Substitutions in a minibinder modeled against bacterial MsrB

The starting design is a 63-residue minibinder that rests its strands against loops and strands of bacterial peptide methionine sulfoxide reductase MsrB.

Target sequence: MSASHDEAAQGTYGVEKTDEEWRRELSPEQYSVLREAGTERPWTGELLDEGRAGLYTCAACGAELFKSGTKFDSGCGWPSFYESIRPEAVQLLEDDSLGMVRTEVRCANCGSHLGHVFPDGFGTPTGDRYCMNSISLNFAPEA

Starting binder sequence: RKIIEVIDKKEKKKYYINYDKEERFYLGSWLEDEEGNVYMISLDKSASEIEEMIKNGAEVIER

Predicted starting complex, target first:
Amino acid sequence: MSASHDEAAQGTYGVEKTDEEWRRELSPEQYSVLREAGTERPWTGELLDEGRAGLYTCAACGAELFKSGTKFDSGCGWPSFYESIRPEAVQLLEDDSLGMVRTEVRCANCGSHLGHVFPDGFGTPTGDRYCMNSISLNFAPEA
Amino acid sequence: RKIIEVIDKKEKKKYYINYDKEERFYLGSWLEDEEGNVYMISLDKSASEIEEMIKNGAEVIER
């Protein structure tokens, strides 16, 4: 399977590229996660400890995804947010590949895999934990 | 906080759980299959599933 969820209806995403184009633009590590739905090893991501005010964007297409103000320390080993910047910034898909039901989170603009969202964000305003691969995101600090 | 490793020998999977016994919180978890692939999983569901697995004989190792 090229990207685990690349069968989207024609015209669903604002950015559509071939697998070859994505492979040229993304590092092998980025491609494995963003386009093939791999998971970054926990505790290794550069953005895990990022604490500055700013904006998290899709590493594949640059779409705005999360604000720093929704980031929290979940202890799970990946950057965690309790809310996307806007509801339509992400696409949520059912994922039952592990014999359990999870909710996959994709960038709504390009369909790239970001991670999963869980209803275990205890103590947050939403109760949600968007568990995002660090390599799926870029960070733009506030000026 | 402790990371505990739970081994499901039947399914050949390892669960890693960030656990705070005093707060009774499971703060984050992942699983690793026998090929080394990593998967994000739910804290709440992982805790419930892990407890049932332990009742059914799964091996637990504190790390």
């Amino acid at each position: 399977m090229s990207a685990s969820h690349d069968e989207a209806a024609q015209g669903t995403y604002g950015v559509e590229k071939t697998d070859e184009e994505w492979r040229r633009e993304l590092s092998p590590e980025q491609y494995s996660v963003l386009r093939e739905a791999g998971t970054e090893r926990p505790w290794t991501g550069e953005l895990l400890d990022e604490g500055r005010a700013g904006l998290y964007t899709c590493a594949a297409c640059g779409a705005e995804l999360f604000k720093s103000g929704t980031k929290f320390d979940s202890g799970c080993g990946w950057p965690s947010f309790y809310e996307s910047i806007r509801p339509e910034a992400v696409q949520l898909l059912e994922d039952d590949s592990l014999g359990m039901v999870r909710t996959e989170v994709r960038c709504a603009n390009c369909g790239s895999h970001l991670g999963h969202v869980f209803p275990d964000g205890f103590g947050t305003p939403t109760g949600d934990r968007y568990c995002m691969n660090s390599i799926s995101l870029n960070f733009a600090p506030e000026a | 906080r402790k990371i505990i490793e739970v081994i499901d020998k039947k399914e050949k999977k390892k669960y890693y759980i960030n656990y705070d016994k005093e707060e009774r919180f499971y703060l984050g978890s992942w699983l690793e299959d026998e090929e080394g692939n990593v998967y994000m999983i739910s804290l709440d569901k992982s805790a419930s599933e892990i407890e049932e697995m332990i009742k059914n004989g799964a091996e637990v190792i504190e790390r």

On the binder's fourth strand, Met40 reaches among target Thr39, Trp78, Phe118, Cys131 and their neighbors, while backbone hydrogen bonds tie the strand to target Thr39, Arg102 and Arg129. On the third strand, binder Trp30 lies against target Pro42, Trp43 and Trp78. All structures and binding effects are computed, and none has been tested experimentally. Each candidate carries substitutions in the binder and is compared with the parent sequence, the best design so far, which changes only where stated.

(1) Tryptophan 30 to tyrosine is paired with leucine 43 to serine. The tryptophan touches target Pro42, Trp43 and Trp78, and the leucine target Asp120 and Phe122. Bearing these substitutions, the binder is predicted to bind about as strongly as before. Tyr30 releases target Trp43 and Ser43 only grazes target Asp120, but binder Tyr16 now meets Trp43, perhaps compensating.

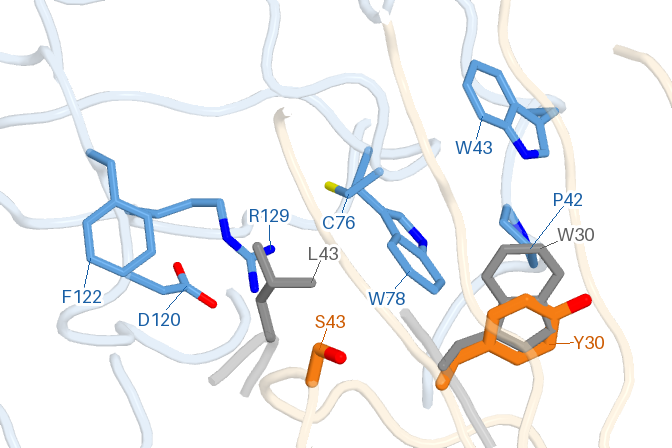
Tryptophan 30 to tyrosine and leucine 43 to serine, with old side chains gray, new ones orange, and target residues, including Trp43, Trp78 and Asp120, blue. Dashes in these pictures mark polar contacts in a single prediction; a bond that most other predictions lack is treated as absent in the text.

(2) Aspartate 8 to glutamate, on the first strand, accompanies serine 48 to glutamate, in the helix. Neither original residue steadily touches the target. In this variant, predicted recognition is greatly improved, and it becomes the parent sequence. The glutamates also make no lasting contact, so their effect is presumably indirect. Binder Arg1 gains a salt bridge to target Asp73, and binder Glu5 and Asn18 gain hydrogen bonds to target Trp43 and Cys76, although backbone bonds to target Arg129 and Asp120 lapse.

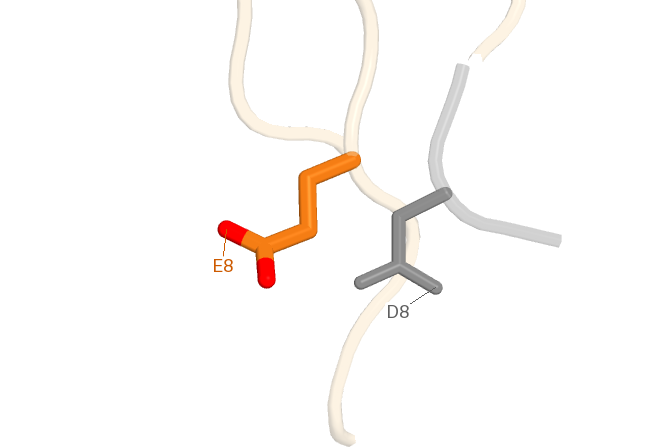
Aspartate 8 to glutamate, with the old binder overlaid on the new pose and no target residue near enough to draw.

(3) Tryptophan 30 to tyrosine is combined with aspartate 44 to lysine. The tryptophan now touches target Pro42 and Trp78, and the loop aspartate brushes target Phe122. This candidate is predicted to underperform the parent sequence badly. Tyr30 keeps both contacts and hydrogen-bonds to target Trp43, which binder Glu5 releases, while Lys44 has no partner. Since tyrosine was tolerated earlier, the charge reversal is suspect, though the parent also differs.

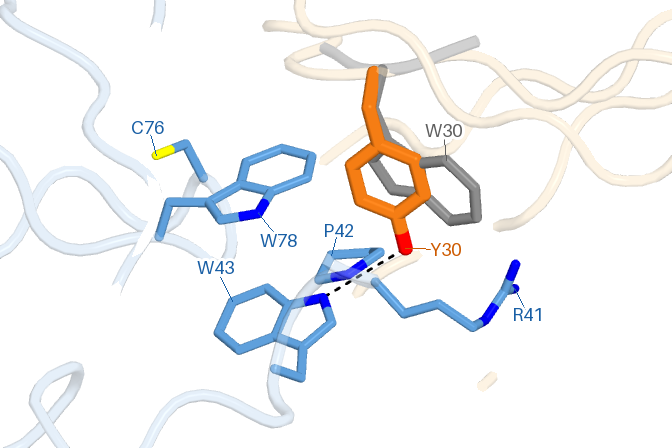
Tryptophan 30 to tyrosine, with target Pro42, Trp43 and Trp78.

(4) Arginine 1 to serine and tyrosine 26 to lysine alter residues that meet target Asp73 and Asp120, respectively. Put simply, the modeled binder sticks less tightly. Neither replacement holds a contact and the pose shifts, plausibly because a salt bridge and aromatic packing disappear together.

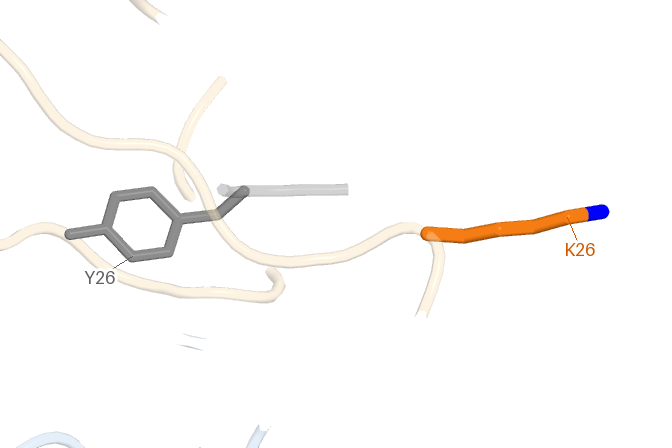
Tyrosine 26 to lysine, with the old binder overlaid on the new pose and no target residue within drawing range.

(5) Methionine 40 to glutamine changes the occupant of the target's Trp78 pocket, and arginine 63 to lysine changes the terminal residue lying against target Trp43. Grafting these onto the parent sequence loosens its predicted grip. Gln40 adds hydrogen bonds to target His116 and Cys131 but leaves target Asn133, and Lys63 disengages. The new bonds may not repay the cost of removing an amide from water.

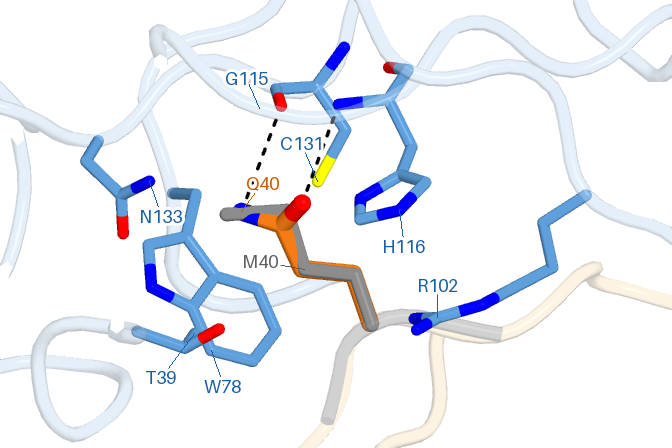
Methionine 40 to glutamine, with target Trp78, His116 and Cys131.

(6) Methionine 40 to leucine, in the same pocket, comes with isoleucine 41 to arginine, beside target Met100. With these, the modeled association seems to deteriorate sharply. Arg41 still touches that methionine, but Leu40 no longer reaches target Asn133. Branched leucine may fit less well than flexible methionine, and a charge may suit the neighboring nonpolar contact poorly.

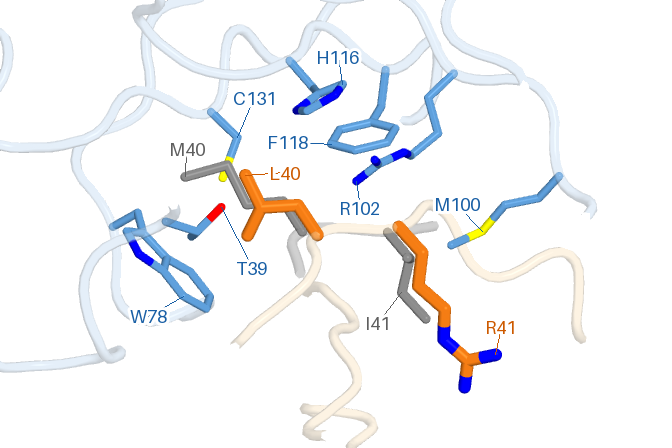
Methionine 40 to leucine and isoleucine 41 to arginine, with target Trp78, Met100 and Phe118.

(7) Leucine 31 to phenylalanine is paired with serine 42 to alanine. The leucine touches target Leu98, while the serine touches target Phe118 and hydrogen-bonds to target Asp120. So substituted, the binder is expected to bind less strongly. Both packing contacts survive, but Asp120 loses the hydrogen bond and its contact with binder Tyr26. Either these losses or the bulkier ring could be responsible.

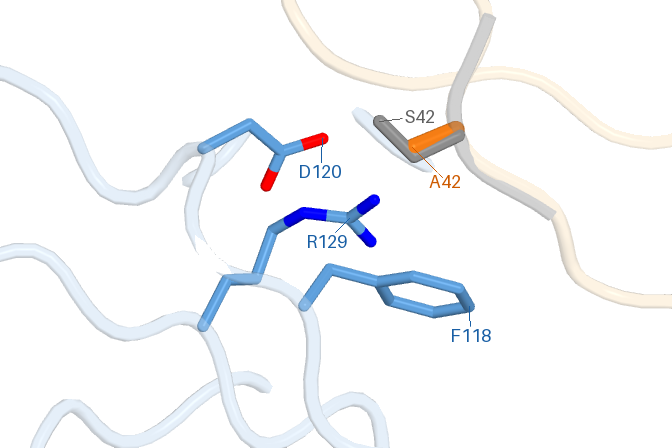
Serine 42 to alanine, with target Phe118, Asp120 and Arg129.

(8) Glutamate 11 to aspartate affects a loop residue without steady contacts, and leucine 27 to alanine a third-strand residue against target Ser74 and Gly75. Computed recognition is improved, and this candidate becomes the parent sequence. Ala27 keeps Gly75 and forms a backbone-to-backbone hydrogen bond with target Cys76, while binder Ile3 settles against target Trp43 and Gly75. The smaller side chain may let the backbones approach, although a contribution from the still unengaged Asp11 cannot be excluded.

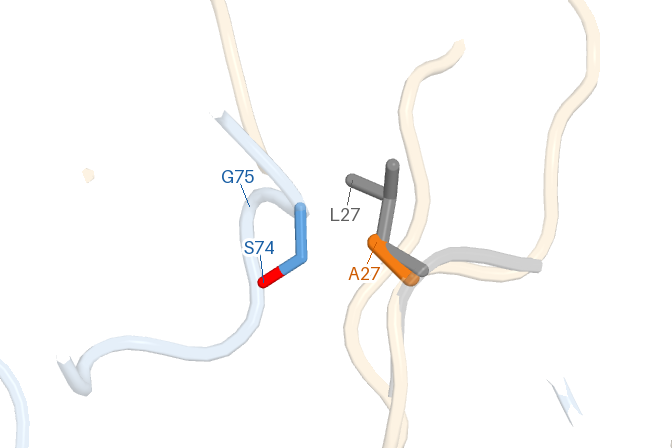
Leucine 27 to alanine, with target Ser74 and Gly75.

(9) Isoleucine 3 to glutamine and glutamate 5 to leucine alter two partners of target Trp43, one packing and one hydrogen-bonding. The candidate is predicted to fall far short of the parent sequence. Gln3 retains only target Gly75, Leu5 has no partner, and binder Ala27 loses its backbone bond. Exchanging polar and nonpolar character probably leaves both the tryptophan's ring and its NH unserved.

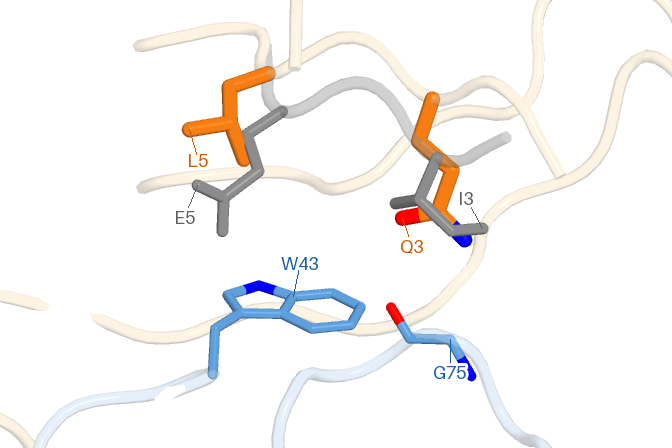
Isoleucine 3 to glutamine and glutamate 5 to leucine, with target Trp43 and Gly75.

(10) Isoleucine 3 to asparagine, beside target Trp43 and Gly75, accompanies methionine 40 to asparagine in the pocket. The pair makes the modeled binder stick far less tightly. Asn3 trades packing for a hydrogen bond to the Gly75 backbone, and Asn40 loses target Thr39, Gly115 and Asn133. Short polar side chains appear to underfill both sites.

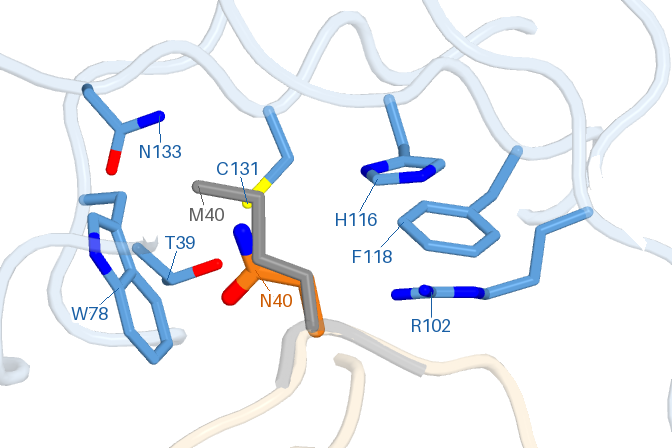
Methionine 40 to asparagine, with target Thr39, Trp78 and Asn133.

(11) Arginine 1 to lysine changes the partner of target Asp73, and tryptophan 30 to methionine the ring against target Pro42 and Trp78. Together they greatly loosen the predicted grip. Lys1 keeps the salt bridge but not the hydrogen bond to the Asp73 backbone, and binder Ala27 loses its bond to target Cys76. Met30 keeps both neighbors, though it probably covers them less fully than a broad ring.

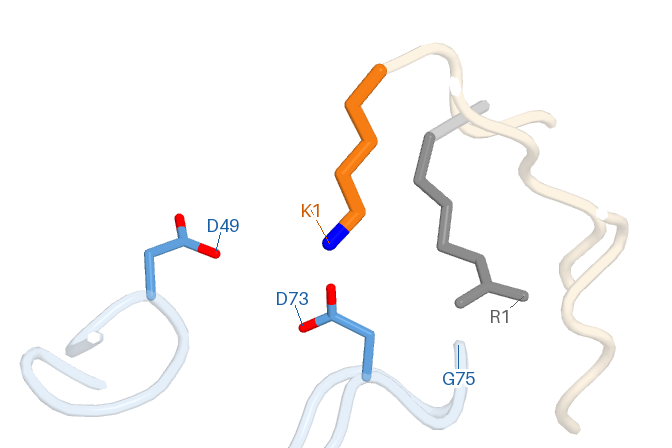
Arginine 1 to lysine, with target Asp49, Asp73 and Gly75.

(12) Phenylalanine 25 to lysine, against target Phe122, is combined with serine 42 to asparagine, at target Phe118 and Asp120. The modeled association seems to hold, and the parent sequence is retained. Lys25 disengages, Asn42 keeps only Phe118, and the backbone bond of binder Ala27 lapses. The contacts do not explain this tolerance, but none of those lost appears indispensable.

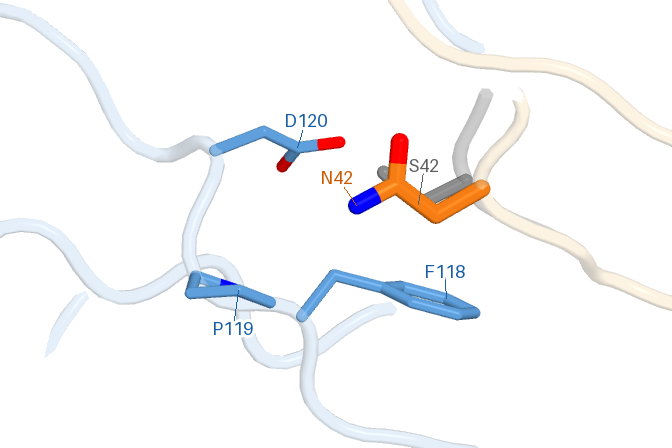
Serine 42 to asparagine, with target Phe118, Pro119 and Asp120.

(13) Valine 38 to methionine is paired with arginine 63 to methionine. The fourth-strand valine sits among target Thr39, Arg41 and Trp78, and the arginine against target Trp43. Bearing both, the binder is predicted to bind much less strongly. Met63 preserves its contact, whereas Met38 exchanges Trp78 for target Pro42, suggesting that compact valine fits this site better.

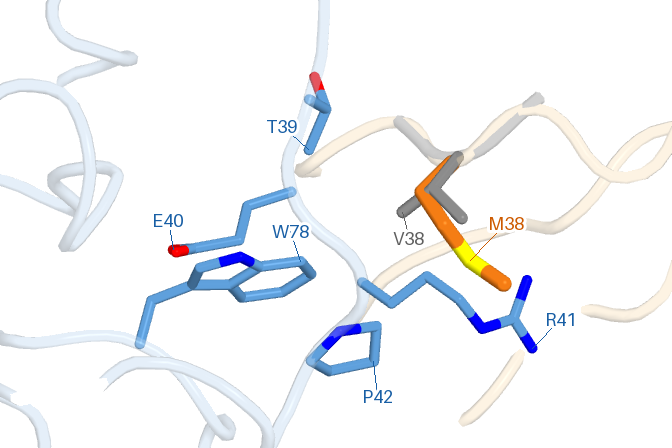
Valine 38 to methionine, with target Thr39, Arg41, Pro42 and Trp78.

(14) Glutamate 5 to aspartate alters the hydrogen-bond partner of target Trp43, and methionine 40 to arginine the pocket residue. Predicted recognition is far poorer than in the parent sequence. Asp5 loses its bond, probably for lack of reach. Arg40 hydrogen-bonds to target Cys131 and Asn133, but enclosing a large charged group is likely costly, and binder Asn18, Ala27 and Val38 all lose hydrogen bonds.

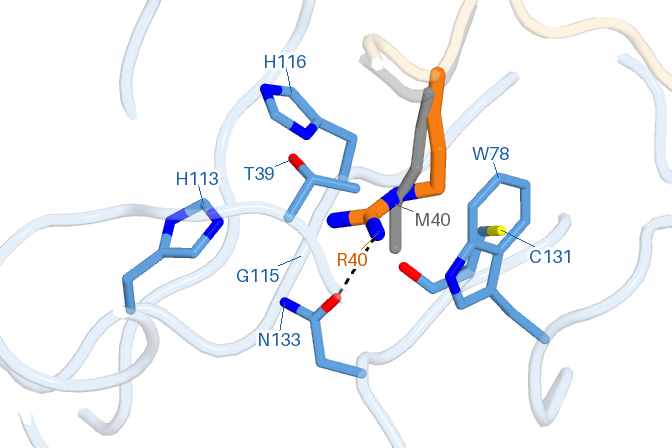
Methionine 40 to arginine, with target Trp78, Cys131 and Asn133.

(15) Glutamate 32 to aspartate and valine 38 to threonine change residues that meet target Arg41 through a salt bridge and packing, respectively. The candidate is computed to underperform the parent sequence by a wide margin. Asp32 keeps the bridge, while Thr38 hydrogen-bonds to Arg41 but stops packing against it and target Thr39. A hydroxyl may be a poor replacement for a methyl here, or the shorter acid may strain the fit.

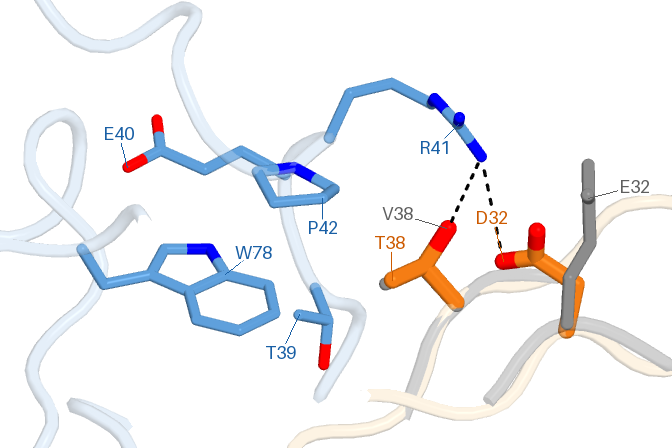
Valine 38 to threonine and glutamate 32 to aspartate, with target Thr39, Arg41 and Trp78.

(16) Isoleucine 3 to threonine, at target Trp43 and Gly75, comes with isoleucine 41 to valine, at target Met100. The binder is expected to stick much less tightly. Val41 keeps its contact, but Thr3 leaves Gly75, and binder Arg1, Glu5 and Asn18 lose hydrogen bonds. The bulk of one or both isoleucines may help seat the sheet.

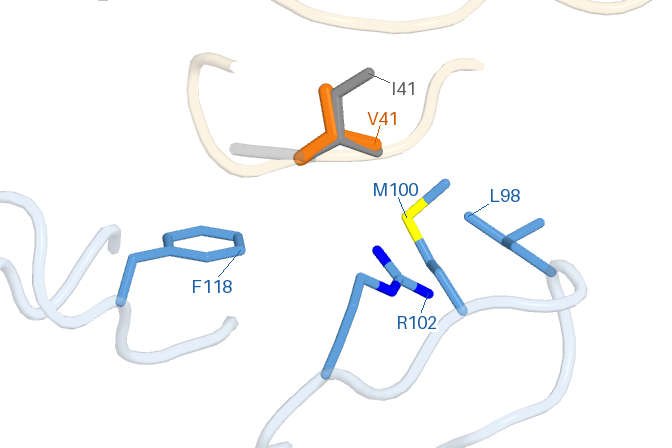
Isoleucine 41 to valine, with target Leu98, Met100 and Arg102.

(17) Leucine 31 to lysine accompanies serine 42 to asparagine. The leucine now only skims target Leu98, and the serine meets target Phe118 and Asp120. Grafting on this pair markedly loosens the predicted grip. Lys31 grazes target Met100, Asn42 keeps only Phe118, and binder Ile3 and Glu5 lose contacts. Because Asn42 was tolerated in candidate 12, the likelier cause is lysine beside a nonpolar target loop.

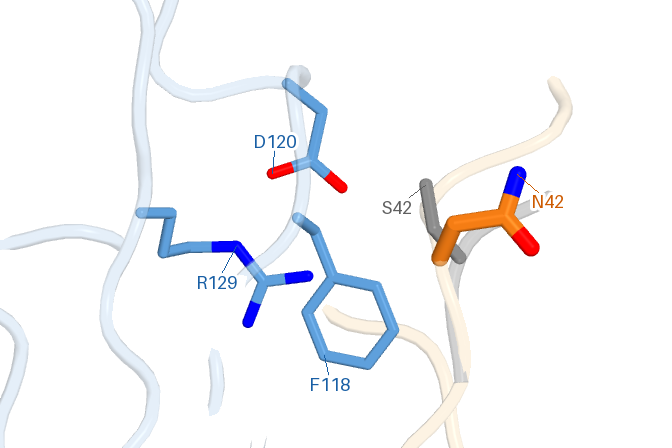
Serine 42 to asparagine, with target Phe118, Asp120 and Arg129.

(18) Glycine 28 to glutamate is combined with arginine 63 to isoleucine. The third-strand glycine lightly contacts target Cys76, Asp120 and Arg129, and the arginine rests against target Trp43. The modeled association seems to deteriorate severely. The pose shifts, leaving Glu28 without a partner and Ile63 brushing target Leu98. There may be no room for a side chain at position 28, particularly an acidic one near Asp120.

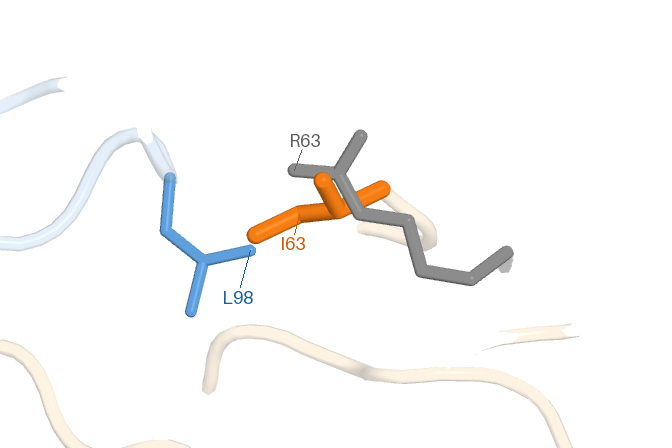
Arginine 63 to isoleucine, with target Leu98 and the old binder overlaid on the new pose.

(19) Methionine 40 to leucine, in the pocket, is paired with serine 42 to valine, at target Phe118 and Asp120. Bearing these, the binder is predicted to bind far less strongly. Leu40 misses target Gly115 and Asn133, and Val42 lacks the hydroxyl to bond with Asp120. As in candidate 6, incomplete filling of the pocket is a plausible cause.

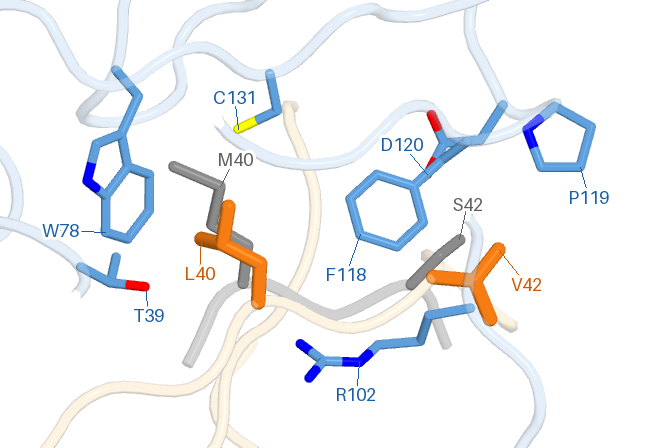
Methionine 40 to leucine and serine 42 to valine, with target Trp78, Phe118 and Asp120.

The best design is candidate 8, which has a confidently modeled interface and is predicted to bind far better than the starting design. It carries aspartate 8 to glutamate, glutamate 11 to aspartate, leucine 27 to alanine and serine 48 to glutamate.

Final binder sequence: RKIIEVIEKKDKKKYYINYDKEERFYAGSWLEDEEGNVYMISLDKSAEEIEEMIKNGAEVIER

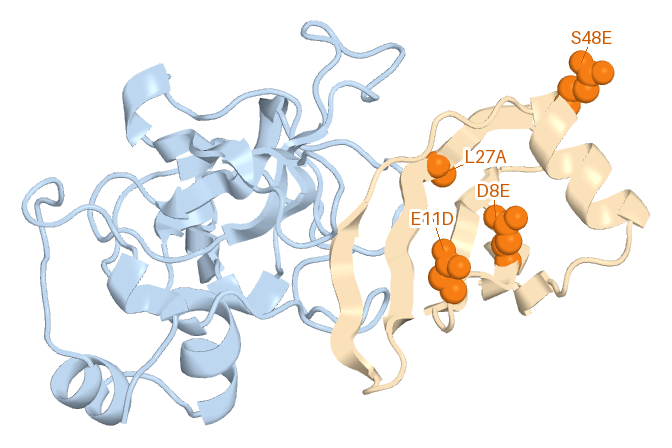
The final complex, with the target pale blue, the binder pale orange, and side chains that differ from the start as orange spheres.

Because substitutions come in pairs, preferences at single positions remain inferences. The predictions favor a nonpolar fourth strand whose backbone bonds to target Thr39 and Arg102. It carries methionine at 40 for the pocket formed by target Trp78, Phe118 and Cys131, compact valine at 38, and isoleucine at 41 against target Met100. On the third strand, they favor small residues at 27 and 28 near target Cys76, an aromatic ring at 30, leucine at 31, and glutamate at 32 opposite target Arg41. At the edge, they favor binder Arg1 against target Asp73, and binder Ile3, Glu5 and possibly Arg63 around target Trp43. Binder positions 25, 42 and 43 appear more tolerant. The predictions disfavor polar, charged or branched replacements at 40, smaller or polar residues at 3, positive charge at 31, 41 or 44, and hydrogen bonds gained at the expense of close nonpolar packing.